# A minibinder for a bacterial antibiotic biosynthesis monooxygenase

A helical arginine stands out at this site on a bacterial antibiotic biosynthesis monooxygenase. It offers a binder a positive charge, a long side chain to lie against, and partners for hydrogen bonds.

Target sequence: MAFALIARWVARDGEQEAVLAALGALAEPSRAEPGCLQWEAHRDLDDHRAFVLYERYRDREAYEAHLASAHFERYARGDALDRLERRERQMLEPLGL

Starting minibinder: MPRLSAAQKRRIRRALRRYRRIKRERRYSPGDAAVYAQMAEARRLLGLSPDDDSLESIEAALR

Predicted structure:
Amino acid sequence: MAFALIARWVARDGEQEAVLAALGALAEPSRAEPGCLQWEAHRDLDDHRAFVLYERYRDREAYEAHLASAHFERYARGDALDRLERRERQMLEPLGL
Amino acid sequence: MPRLSAAQKRRIRRALRRYRRIKRERRYSPGDAAVYAQMAEARRLLGLSPDDDSLESIEAALR
């Protein structure tokens, strides 16, 4: 069953450009994952410290493979996630409308 | 119930020490590339939630 999520990453003050750089490093490897159908990052127009990701995967197993990837470990867990003051994720079932 | 060997636990502890050093120093060398894959594999072997990003959970599971 297809699996989607919205993630909101809010950088600590002064960390937002480093978070943006880490998101830039994540983009190509994430989109190259066999089970990743879509990976898009956005900057909040009202809060330049906040980034919103929309991601879609073939199924939950494909999402777990993303989380188990070396690029997620390096650029997310090893970099961007340590720079966030707040992190939210909302898991979604695509409705196909 | 994970059933890890003593050798597996030692490998995970070594990877964790290198990972903490890399994060603390923010330095990357060619020998460090494998540590990210080792950390990802460690989380899987320890049965941790894919959403659990903490290093403390890895440490707790190794006790």

All structures and binding outcomes here are computed predictions, with no assay behind them.

The arginine is target R77, surrounded by charged residues such as E73, R74, D82, R87 and R89. The binder meets them with helix 1 (Y19, K23), the following loop (R26, Y28), helix 2 (Y36, M39, A40, R43) and a later loop (P50, D51, D53). Each candidate is made from the parent, the best design so far, and compared with it.

## Helix 2 and its flanking loops

What does R43E/D51P/D53N do to the starting design?

Result: It is predicted to diminish binding, and the parent stays. The edits remove the side chains that form salt bridges with target E73 (from R43), R89 (from D51), and R77 and R87 (from D53). No reliable binding arrangement emerges. Lost charge pairing is a plausible cause, though no edit is isolated.

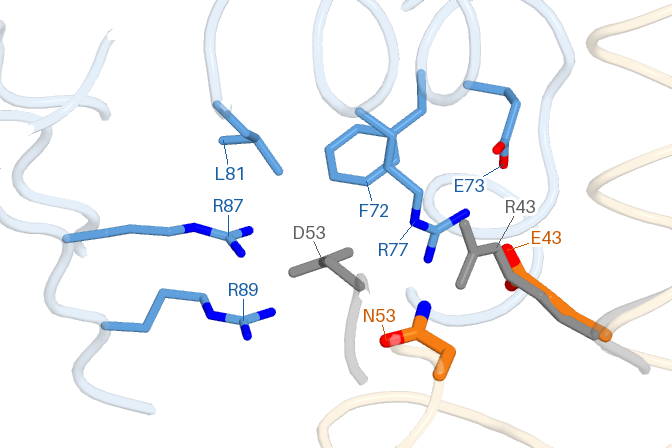
D53N and R43E, laid onto the parent's pose near target E73, R77 and R87, with old side chains gray, new ones orange and target residues blue. In every panel, a dashed line is a polar contact in that particular model; the text goes by what most predictions agree on, which may be fewer bonds.

How does Y28M fare?

Result: This candidate is predicted to bind better and becomes the parent. Loop residue Y28 rests against target R74, whereas methionine only grazes it. Binder A40 and D51 also lose their packing against target A68 and R89, respectively. These contacts do not explain the gain.

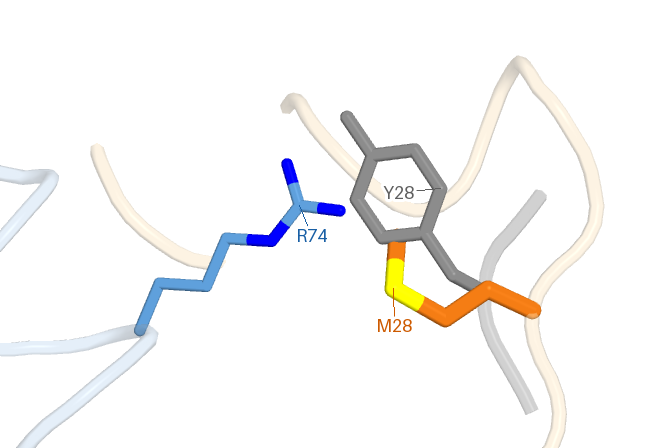
Y28M beside target R74.

What follows from P50V?

Result: The edit is predicted to be tolerated, with about the same binding, and is not kept. Like proline, valine lies against target E64 and L67 while its backbone hydrogen-bonds to R77. Either compact, nonpolar residue seems to suit this loop position.

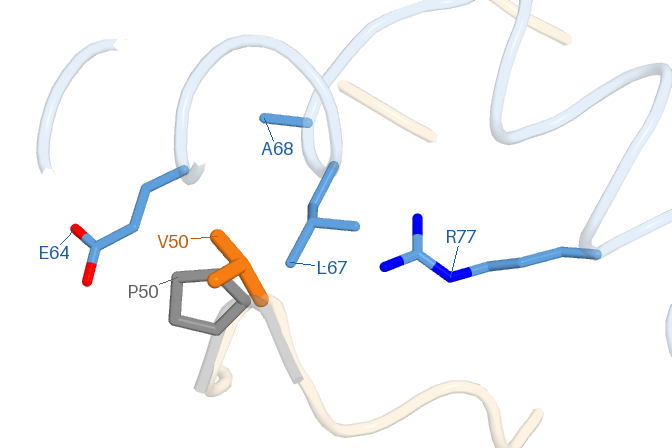
P50V with target E64, L67, A68 and R77.

What happens with M39K/R43A in helix 2?

Result: The candidate is far inferior by the score and is dropped. In the parent, M39 touches target E73 and R43 forms a salt bridge with it. Alanine removes that bridge along with R43's like-charge approach to target R77, and lysine apparently cannot compensate. The binder's placement becomes uncertain, and either edit could be responsible.

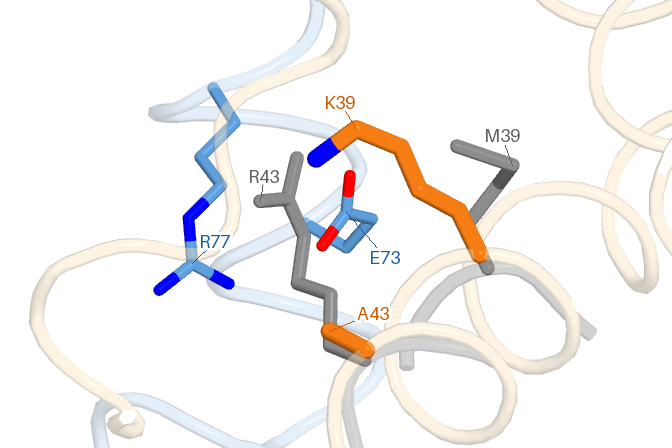
M39K and R43A, overlaid on the parent's pose at target E73 and R77.

How does M28D/Y36F/D53E compare with the parent?

Result: It is predicted to bind much worse and is discarded. The parent's M28 brushes target R74, Y36 covers A70, E73 and R74, and D53 pairs with R77 and R87. Glutamate keeps the charge at 53, but its extra length might disturb that pairing. Without a dependable model of the complex, the cause stays open.

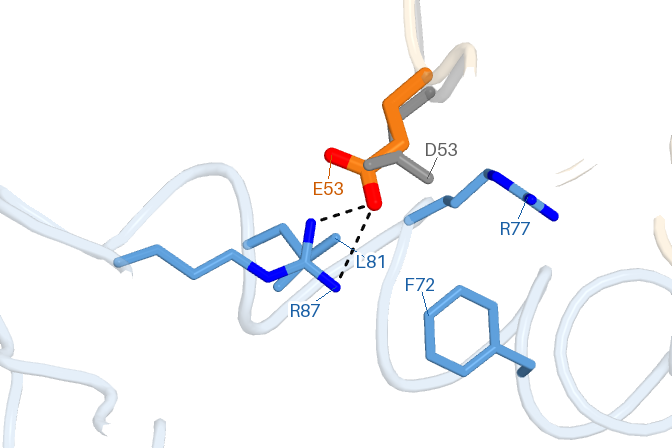
D53E among target F72, R77, L81 and R87.

## Helix 1 and the wider interface

What is the effect of K23Y?

Result: The edit is predicted to be highly damaging, so lysine stays. K23 forms a salt bridge with target D82, hydrogen-bonds to the R77 backbone and lies against G78. Tyrosine yields no convincing placement, perhaps because a neutral ring cannot replace a flexible chain with a charged tip.

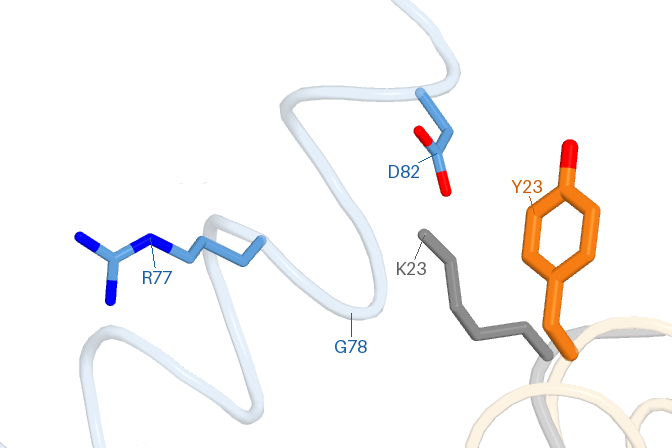
K23Y, overlaid on the parent's pose near target R77, G78 and D82.

What comes of the charge reversal R26D?

Result: The candidate is about level by the score, and the parent is retained. There, loop residue R26 pairs with target D79 but sits near the positive R83. Aspartate makes no lasting contact, so losing an attraction and a repulsion may roughly cancel. Binder Y19 and K23 also lose hydrogen bonds to the backbone of target E73 and R77, respectively.

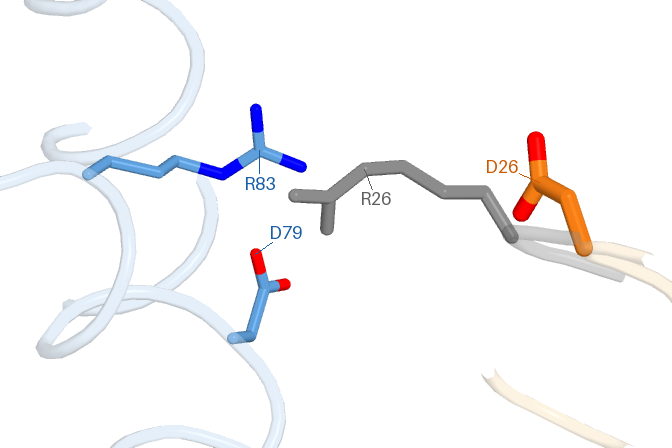
R26D with target D79 and R83.

How does the design respond to Y19K/Y36Q?

Result: The pair is predicted to diminish binding sharply and is not carried forward. Y19 hydrogen-bonds to target E73 and the G78 backbone, while Y36 lies across A70, E73 and R74. With both rings replaced by flexible polar chains, the binder has no clear position. The effects of the edits cannot be separated.

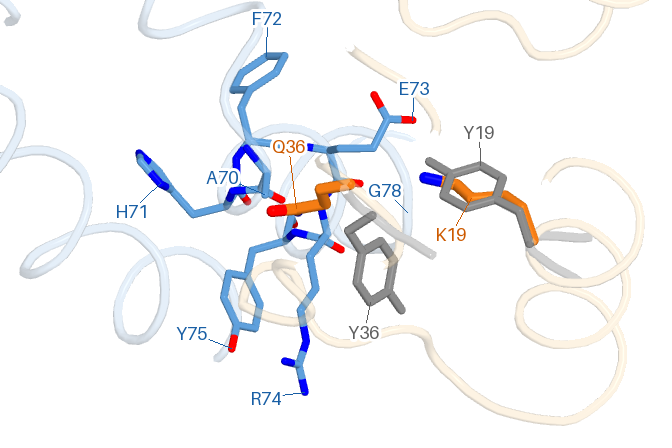
Y19K and Y36Q, overlaid on the parent's pose along target A70, E73, R74 and G78.

What about Y19S/D52N/D53A?

Result: By the score, this candidate is far inferior, and the parent stands. Serine removes the ring beside target E73, and asparagine neutralizes D52, which only skims target R77. Alanine removes the D53 carboxylate that bridges to target R77 and R87. That loss may matter, but it is not isolated and the modelled complex is unreliable.

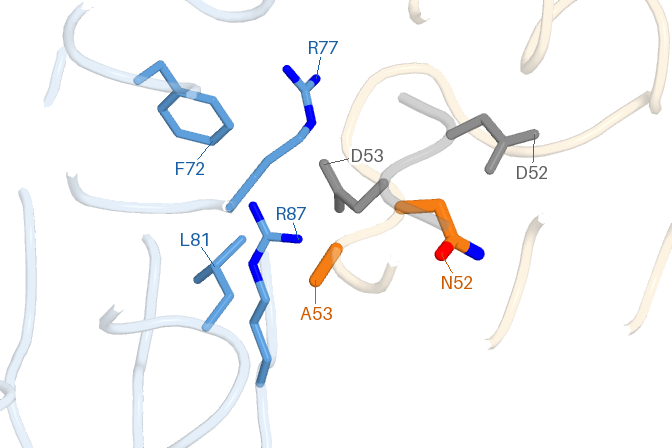
D52N and D53A near target F72, R77, L81 and R87.

## The later loop and its helical neighbours

Where does K23Y/P50R leave the design?

Result: It is predicted to bind far worse, and neither edit is kept. The lysine that pairs with target D82 is gone, and a long, charged chain replaces the proline against target E64 and L67. No trustworthy arrangement appears. K23Y alone already causes a large drop, so little can be inferred about P50R.

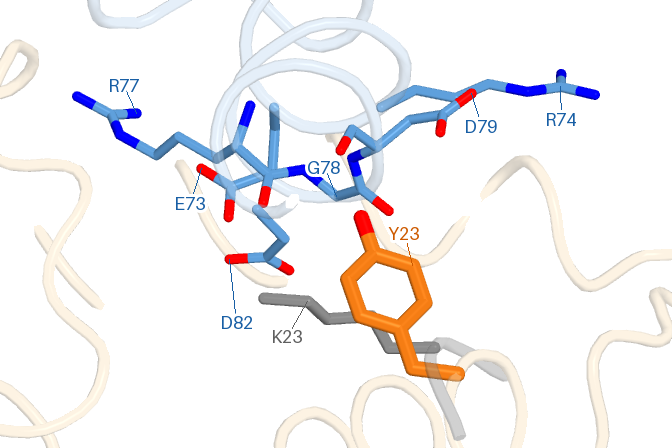
K23Y, overlaid on the parent's pose beside target R77, G78, D79 and D82.

What does Y36F/P50V/D51Y do?

Result: The combination is predicted to boost binding and becomes the parent. F36 stays against target E73 and R74 but leaves A70. V50 keeps proline's contacts and adds target A68. Y51 trades the salt bridge with target R89 for hydrogen bonds to R60 and E64 and packing against Y63, E64, L67 and M91.

The broader loop contact may help, but the gain belongs to the set. Y36F's presence here suggests that it was not the sole cause of the drop with M28D/Y36F/D53E.

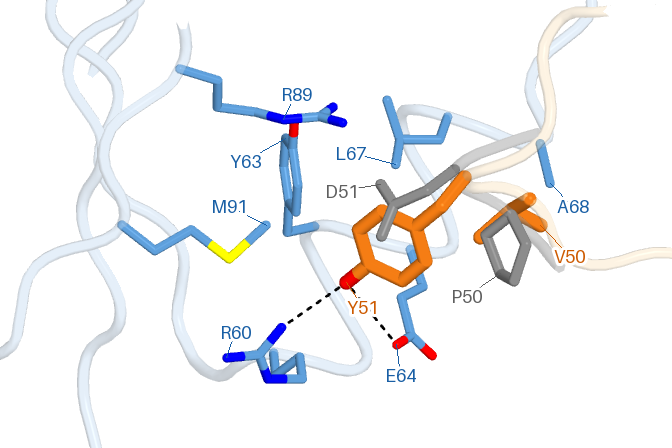
D51Y and P50V with target R60, Y63, E64, L67, A68, R89 and M91.

## The target-facing sides of the helices

How does A33W in helix 2 fare?

Result: Tryptophan is predicted to bind worse, so alanine remains. A33 scarcely reaches target R74, whereas W33 rests against it. The added contact does not account for the decline.

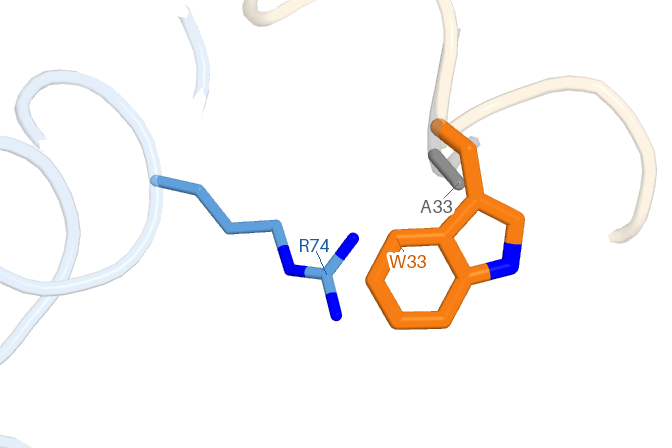
A33W beside target R74.

What changes with A40K?

Result: This edit is predicted to be strongly damaging and is dropped. A40, in helix 2, lightly touches target A68, S69 and E73, while lysine presses against A68. A long, charged side chain may be hard to accommodate so close to the target.

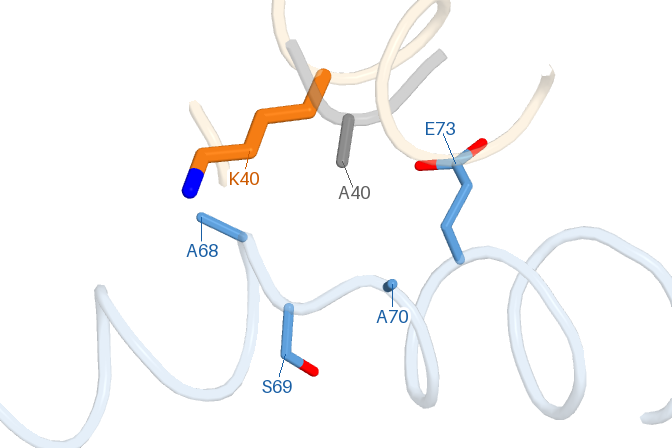
A40K facing target A68, S69, A70 and E73.

What is the outcome of Y19V/Y51E?

Result: The candidate is superior by the score and takes over as parent. V19 gives up tyrosine's hydrogen bonds and has no stable target contact. E51 exchanges the ring's contacts for a restored salt bridge with target R89.

Elsewhere, binder R26 switches from target D79 to E15, F36 gains target G78, A40 settles against target E73, and V50 leaves target A68. The restored bridge or this resettling may outweigh the losses, but neither edit is tested alone.

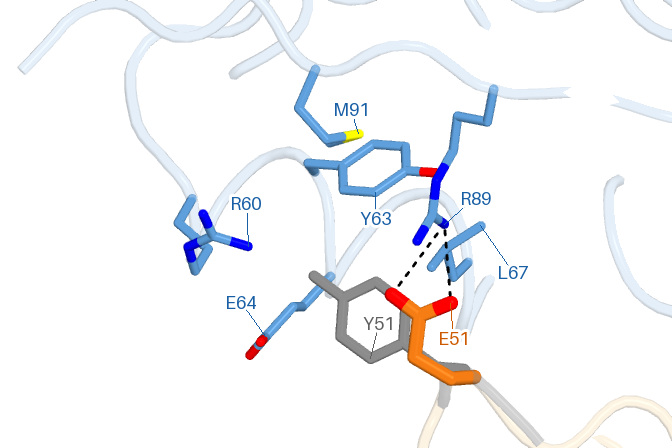
Y51E among target R60, Y63, E64, L67, R89 and M91.

How does A40N compare?

Result: It is predicted to diminish binding greatly, and alanine is kept. Where A40 touches target E73, asparagine lies against A68 and hydrogen-bonds to R77 and the backbone of A68 and S69. However, binder R43 loses its packing against target E73. Binder E51 leaves target R89 for R60 and nears the like-charged E64. As with lysine, extra bulk at 40 may disturb the fit.

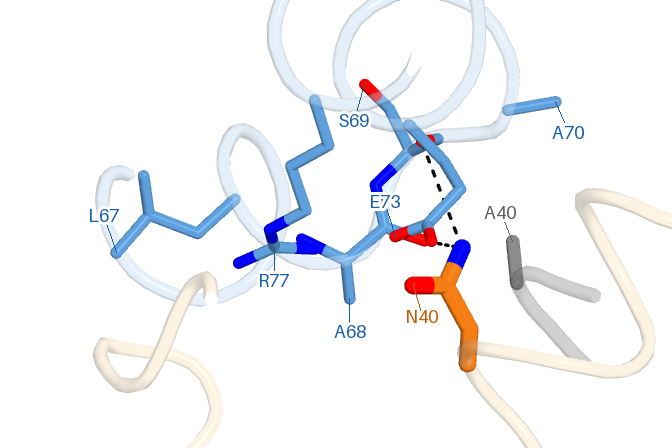
A40N with target A68, S69, E73 and R77.

What happens with K23W?

Result: The candidate is predicted to bind much worse, leaving the parent in place. Tryptophan cannot reproduce lysine's salt bridge with target D82, and no credible binding position is found. As with tyrosine, the cause could be lost charge, added bulk near target R77 and G78, or both.

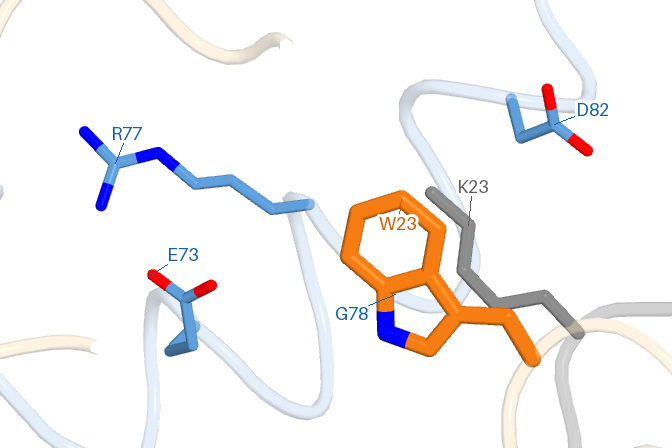
K23W, overlaid on the parent's pose near target E73, R77, G78 and D82.

## The whole interface

The best design carries Y19V/Y28M/Y36F/P50V/D51E relative to the start. It is predicted to bind far better, and its interface is modelled with confidence.

Final sequence: MPRLSAAQKRRIRRALRRVRRIKRERRMSPGDAAVFAQMAEARRLLGLSVEDDSLESIEAALR

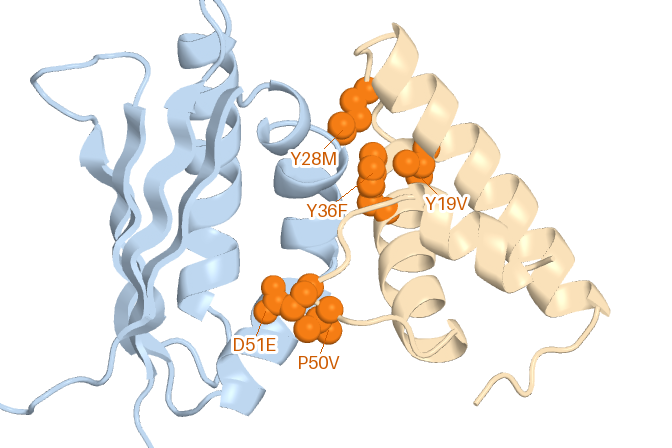
The final complex, with the target pale blue, the binder pale orange and side chains that differ from the start as orange spheres.

The predictions favor a binder that matches the target's charges: K23 with target D82, R43 with target E73, E51 with target R89, and D53 with target R77 and R87. Support is most direct for K23, since the others change only in combinations.

Around those pairs, the favored design uses nonpolar side chains. M28, F36 and M39 cover target E73 and R74 between them, and valine or proline at 50 fits against target E64 and L67. Alanine is preferred at 40. Binder position 26 tolerates charge reversal, and tyrosine at 19 is dispensable, at least alongside Y51E.

The predictions argue against large rings at binder positions 23 and 33, and against combined edits that remove the charge pairing of R43 or D53. They also disfavor larger polar side chains at 40, even one that adds hydrogen bonds.